Client: The target is a phage tail assembly protein, and the binder is a nanobody. Where do they meet?

Target sequence: MADKPLKNRTVKLIDGTEIEVRPLKLSLLRPFMSKFALLSSVSEDNDKSMDILIECAQIAMKQFKPELAEDRAALEELLDLPTVYEIIDAASGVQNNETSAVLTSLTK

Starting nanobody: QLQLVESGGGLVQAGGSMRLSCAASRNVRYDIIGWHRQAPGKQRELVAKILFFAPTYADSVKGRFTISRDNTKNTVYLQMNSLKVEDTAVYYCAASRLLSSDSYWGQGTQVTVSS

Structure prediction before any mutation:
Amino acid sequence: MADKPLKNRTVKLIDGTEIEVRPLKLSLLRPFMSKFALLSSVSEDNDKSMDILIECAQIAMKQFKPELAEDRAALEELLDLPTVYEIIDAASGVQNNETSAVLTSLTK
Amino acid sequence: QLQLVESGGGLVQAGGSMRLSCAASRNVRYDIIGWHRQAPGKQRELVAKILFFAPTYADSVKGRFTISRDNTKNTVYLQMNSLKVEDTAVYYCAASRLLSSDSYWGQGTQVTVSS
């Protein structure tokens, strides 16, 4: 009866560029999830946590804006932390009450 | 502002199971949500936390406890199985964001495991 479809999301980068974000295709989702799973083991280390988040965002940008994904240093000039959170949330495709079995096995 | 309300605590026999709930007053999809516990005379300790879809557990609860979330209800759960007397504590739900000094805490729910 009531539908709550996911809306396409737009994220604005520091330079004003707008990108559309959505769940990753499977070929990118697996490396993304493998990298993200490392976050649970380093969450008390802000530098390592930030590096992992940026790497996850870089993987996601291969789909959202490929021309920006090749140069990490350039990408870091365009992202702030709220933007990285939005990219990761959209890229993961994790909805409601989900814990991915793949991610659970990767975070042990 | 974020308010967290724990529920589900109570008395349970050793070997039993119990599920705690942490209801949030807003969407917490981007937050690190964790369960901490404090036994009498001890310091509060992390039990489990979840960031997006990546859980982390204290060694003392691995294999027995499972953290999960339901973003449609803004609620995080702690499923506790194979409970031991040493799991007796007040359990608190907490939320924070990476690189933020702000953290939000619930008032706690008592879990008592009897032998």

Consultant: On a mostly helical surface, where the target's hydrophobic F36, L39, M50, L53 and Y85 lie among polar residues such as S43, N46 and D89. The structures are computed, and so is every verdict on whether a change strengthens, weakens or maintains binding; nothing is measured. Numbering runs sequentially along each chain, with no antibody scheme.

Client: The starting nanobody is the current lead. What does K49S, in CDR2, do in the first round?

Consultant: Predicted binding stays about the same, so the change is not kept. The binder's K49 forms a hydrogen bond to target S43 and a salt bridge with E44. Serine is short and uncharged, which suggests those bonds add little, though the variant cannot be placed reliably on the target.

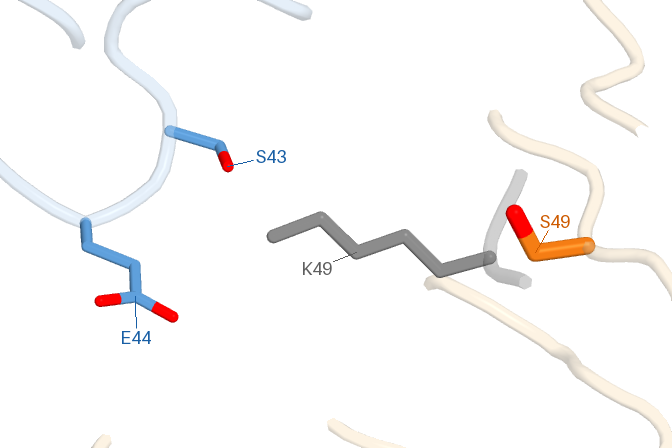
K49S near target S43 and E44, with the old side chain in gray, the new one in orange and target residues in blue. In every panel, a dashed line is a polar contact in that particular model; some don't hold up in repeat predictions, and the text doesn't count them.

Client: What about L98M, in CDR3?

Consultant: It comes out level with the current lead in the prediction. The binder's L98 rests against target S49 and L53. Methionine is a plausible hydrophobic substitute, but its own contacts are uncertain.

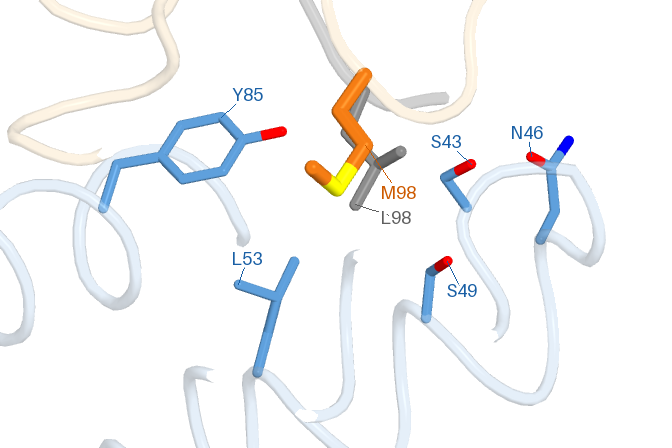
L98M with target S49, L53 and their neighbors.

Client: And R29K/K49H, in CDR1 and CDR2?

Consultant: The pair is computed to be neutral. Lysine at binder position 29 preserves arginine's salt bridge with target D89, but sits near the target's R9, another positive charge. H49 loses the bonds to target S43 and E44, while the binder's F53 gains contact with target F32. Either these shifts are minor or they offset each other.

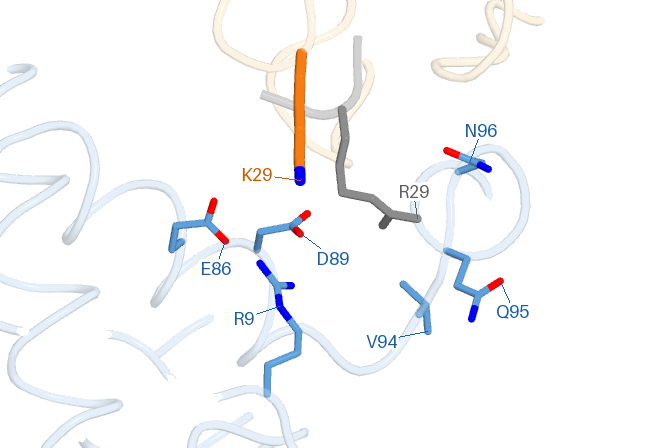
R29K with target R9, D89 and N96.

Client: How does L98Y fare?

Consultant: It is predicted to bind more weakly and is dropped. Tyrosine may be too bulky or polar for leucine's place beside target S49 and L53, although there is no dependable structure to confirm that.

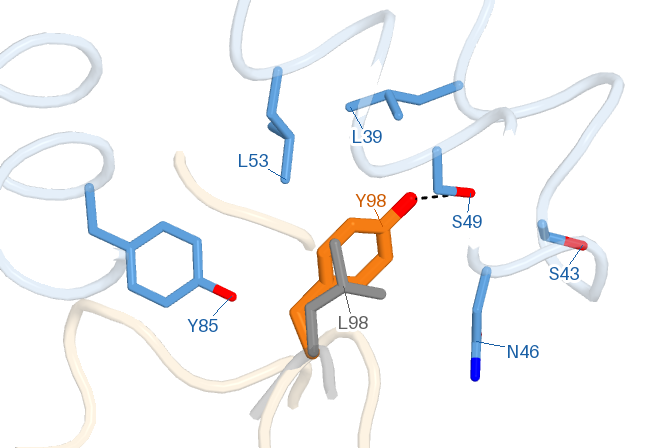
L98Y among target S43, S49, L53 and Y85.

Client: What happens with F53S, in CDR2?

Consultant: The prediction shows no clear difference, and the current lead stands. That is surprising, since the binder's F53 lies against target M33, F36, S92, V94 and L103, far more surface than serine could cover. The variant's placement is uncertain, and the contacts do not explain the result.

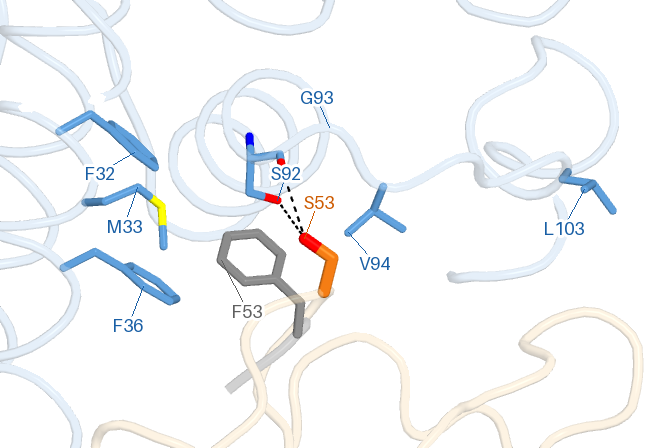
F53S with target M33, F36, S92, V94 and L103.

Client: This round pairs CDR1 and CDR3 changes, Y30K/L98N. What is the result?

Consultant: It comes out behind in the prediction. The binder's Y30 covers target Y85 and D89, and its L98 meets target S49 and L53. Exchanging a ring and a hydrocarbon side chain for charged and polar ones probably costs packing, but the new geometry is unclear and neither change can be blamed alone.

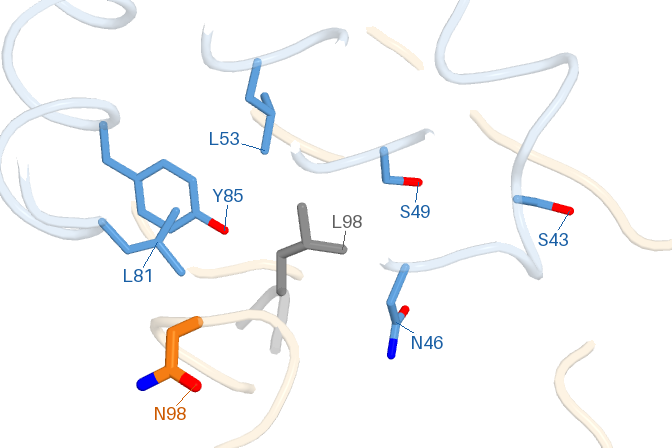
L98N near target S49, L53 and Y85.

Client: And T56Y/L98I, in CDR2 and CDR3?

Consultant: Modelled binding is essentially unchanged, so neither is adopted. The binder's T56 only grazes target S40, whereas tyrosine settles against it. I98 keeps leucine's contacts with target S49 and L53, as suits a side chain of similar size and chemistry.

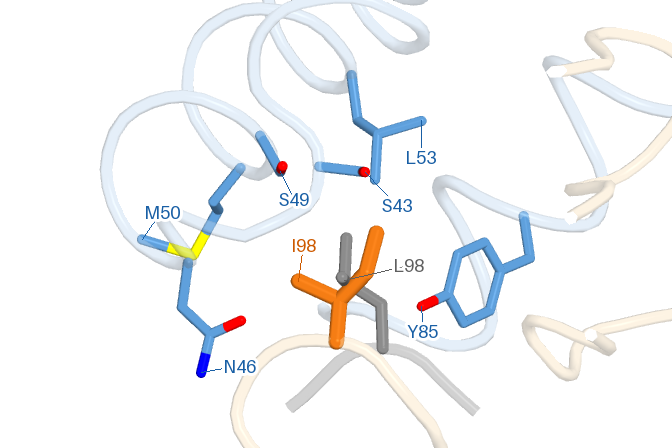
L98I beside target S49, M50 and L53.

Client: What does L51F do in CDR2?

Consultant: It is predicted to bind far more tightly, and becomes the current lead. Leucine touches target F36 and L39; phenylalanine keeps both and also reaches Y85. The binder's F53 picks up target F32 as well. The larger ring probably fills space between the target's aromatic F36 and Y85, burying more hydrophobic surface.

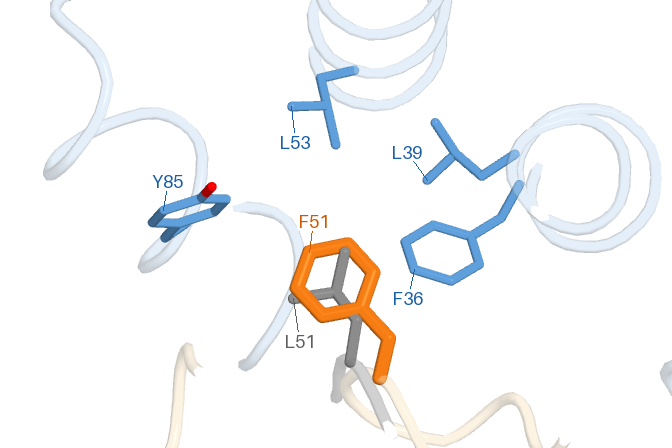
L51F among target F36, L39, L53 and Y85.

Client: With F51 in place, what about L99F in CDR3?

Consultant: This is predicted to stabilize the complex, and is carried forward too. In the preceding lead, L99 contacts target N46 and M50. F99 holds those and extends to S49, L53 and L81, so this largely hydrophobic patch seems to have room for a broad ring.

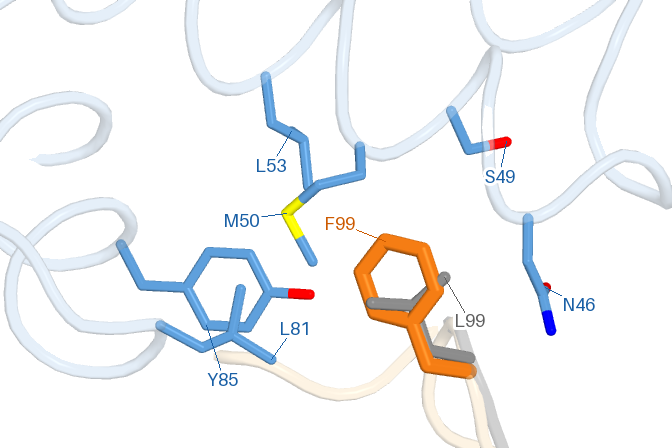
L99F with target N46, S49, M50, L53 and L81.

Client: How does F52M/A54L, both in CDR2, compare with that design?

Consultant: It comes out ahead in the prediction and becomes the current lead. M52 keeps phenylalanine's contacts with target F36, I88 and D89 but gives up Y85. Where A54 meets only target F36, L54 also reaches A37 and T107. Elsewhere, the binder's F53 gains target I88 and its L98 loses target S49. Leucine's reach and methionine's flexibility may both help, but their contributions cannot be separated.

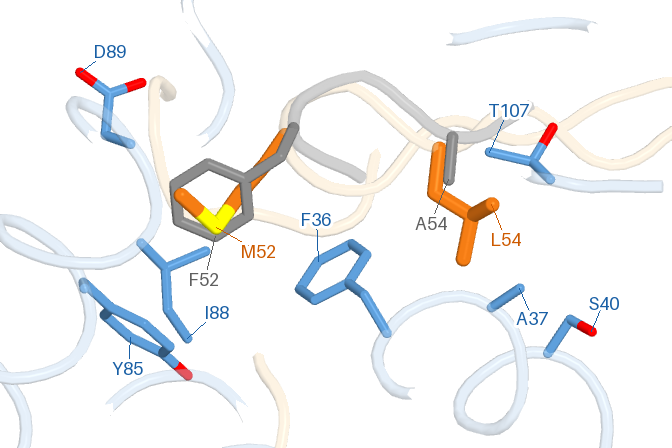
F52M/A54L with target F36, A37, Y85, I88, D89 and T107.

Client: What comes of Y30W/F99R?

Consultant: The pair is computed to be unfavorable and is set aside. W30 retains target Y85 and D89 and adds E86, but R99 keeps only target M50 from the patch that phenylalanine covers. The binder's R29 and T72 also lose their hold on target N96, and R29 lies near the like charge of target R9. A charged side chain on a hydrophobic patch is a plausible cause, though tryptophan may share the blame.

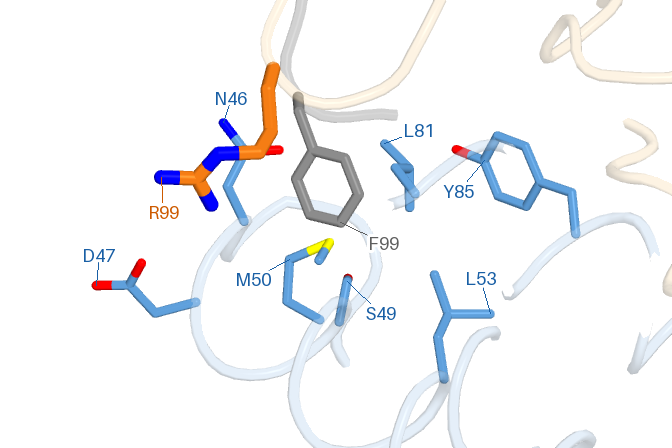
F99R near target N46, M50, L53 and L81.

Client: And M52V/F99Q?

Consultant: It is predicted to destabilize the complex severely. No trustworthy arrangement emerges, so only the old contacts offer clues. Short, branched valine may fail to span target F36, I88 and D89 as methionine does, and polar glutamine may be a poor match for target M50, L53 and L81.

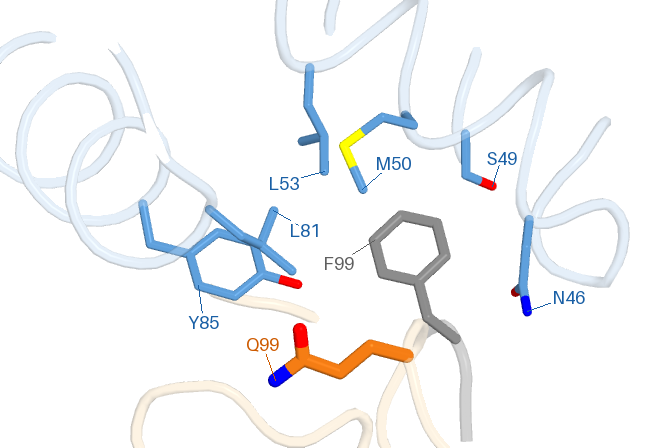
F99Q with target M50, L53, L81 and Y85.

Client: What does T56V do in this round?

Consultant: It ties with the current lead in the prediction, so threonine stays. Valine replaces a hydroxyl with a methyl and turns a glancing touch on target S40 into fuller contact. As with tyrosine earlier, that contact brings no evident benefit.

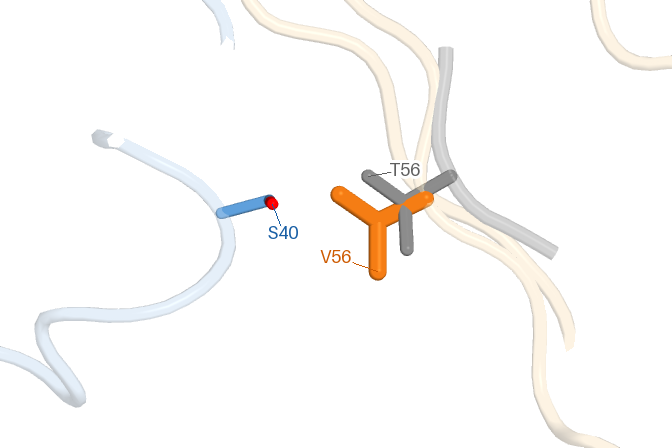
T56V beside target S40.

Client: M52F/F53I restores one original residue and alters its neighbor. How does it fare?

Consultant: It is predicted to bind more weakly. F52 regains target Y85, but I53 keeps only target M33, S92 and V94, losing F32, F36 and I88. Contacts from the binder's R29, N71 and T72 to target N96 also disappear. Losing the ring at 53 might matter here, but F53S is neutral in the starting design, so the reversal at 52 or the combination could equally be responsible.

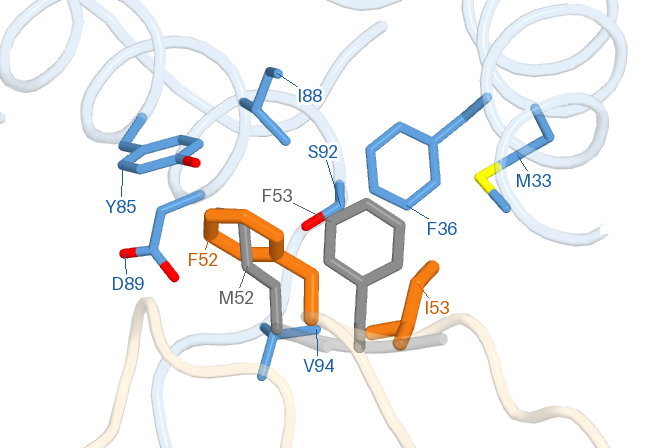
M52F/F53I among target M33, F36, Y85, I88 and V94.

Client: What about F99S by itself?

Consultant: That comes out behind in the prediction. Serine just brushes target L81 and leaves N46, S49, M50 and L53 without the ring's cover. The binder's K49 and L98 regain contacts with target S43 and S49 respectively, while its F53 loses target F32. As a single change, this supports the inference that position 99 benefits from hydrophobic bulk.

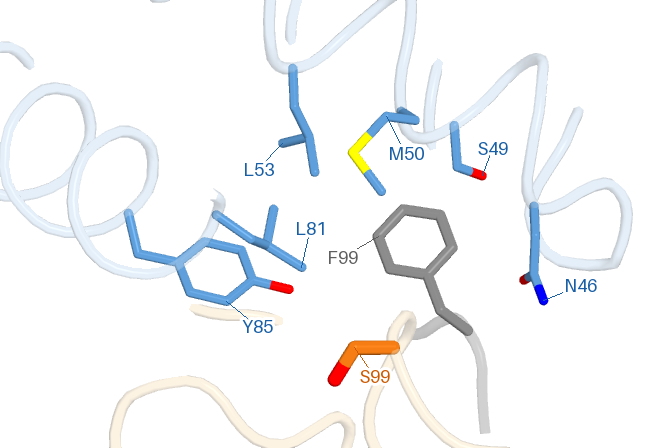
F99S with target N46, S49, M50, L53 and L81.

Client: And R97Q, also in CDR3?

Consultant: Computed binding hardly moves, and the current lead is retained. Neither arginine nor glutamine makes a lasting contact with the target from this position, which probably explains the indifference.

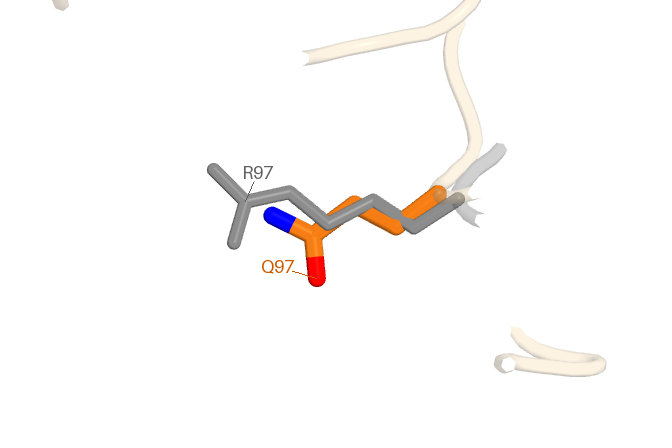
R97Q, with no target residue close enough to be drawn.

Client: What does Y30K do alone?

Consultant: It is computed to be strongly unfavorable. Lysine still touches target Y85 but loses tyrosine's contact with D89, and forms no salt bridge there despite the opposite charges. The binder's R29, N71 and T72 all let go of target N96, and a new contact between binder T56 and target S40 does not compensate. Tyrosine may both pack well and help position this edge of the interface; the N96 contacts also vanish in the variant containing W30.

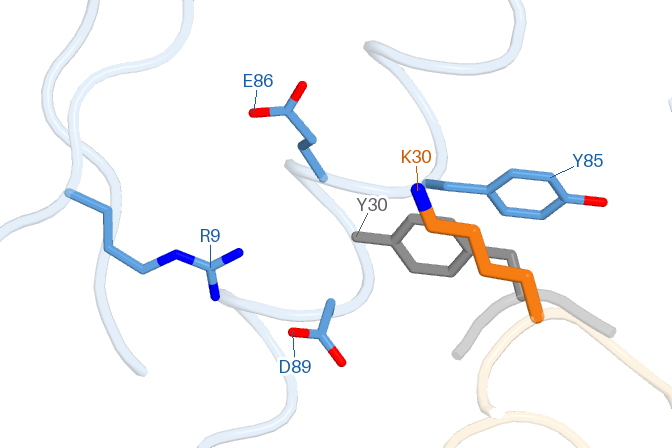
Y30K near target R9, Y85, E86 and D89.

Client: Which design is best overall?

Consultant: The one carrying L51F/F52M/A54L/L99F. It is predicted to bind far more tightly than the starting nanobody, and its interface is modelled with confidence.

Final nanobody: QLQLVESGGGLVQAGGSMRLSCAASRNVRYDIIGWHRQAPGKQRELVAKIFMFLPTYADSVKGRFTISRDNTKNTVYLQMNSLKVEDTAVYYCAASRLFSSDSYWGQGTQVTVSS

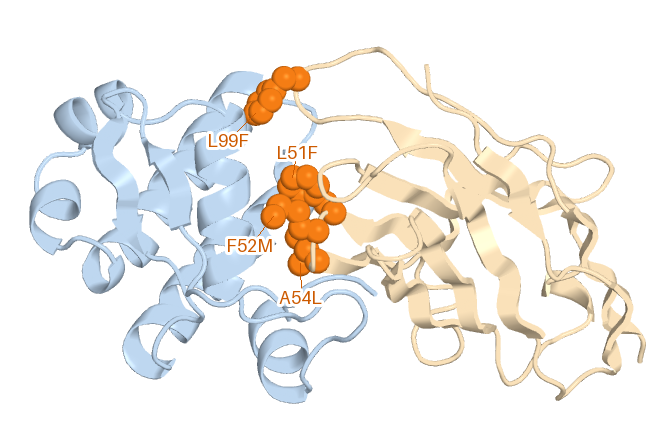
The whole final complex, with the target in pale blue, the binder in pale orange and side chains that differ from the start as orange spheres.

Client: So what does this target want from a binder?

Consultant: The predictions favor broad hydrophobic coverage of its helices. The clearest cases are phenylalanine at binder position 51, against target F36, L39 and Y85, and at 99, against target M50, L53 and L81. The binder's M52 and L54 are favored as a pair around target F36. Its F53 makes wide contact nearby, though the need for that ring is unproven.

At the polar edge, the predictions favor keeping binder Y30 over target Y85 and D89. In the best model, binder R29 pairs with target D89 and joins framework N71 and T72 in holding target N96. At binder position 98, leucine, isoleucine and methionine all appear acceptable, while the changes tried at 49, 56 and 97 offer no predicted gain.

The predictions argue against lysine at 30, tyrosine at 98 and serine at 99. Arginine and glutamine at 99 also look best avoided, although that evidence comes only from paired changes.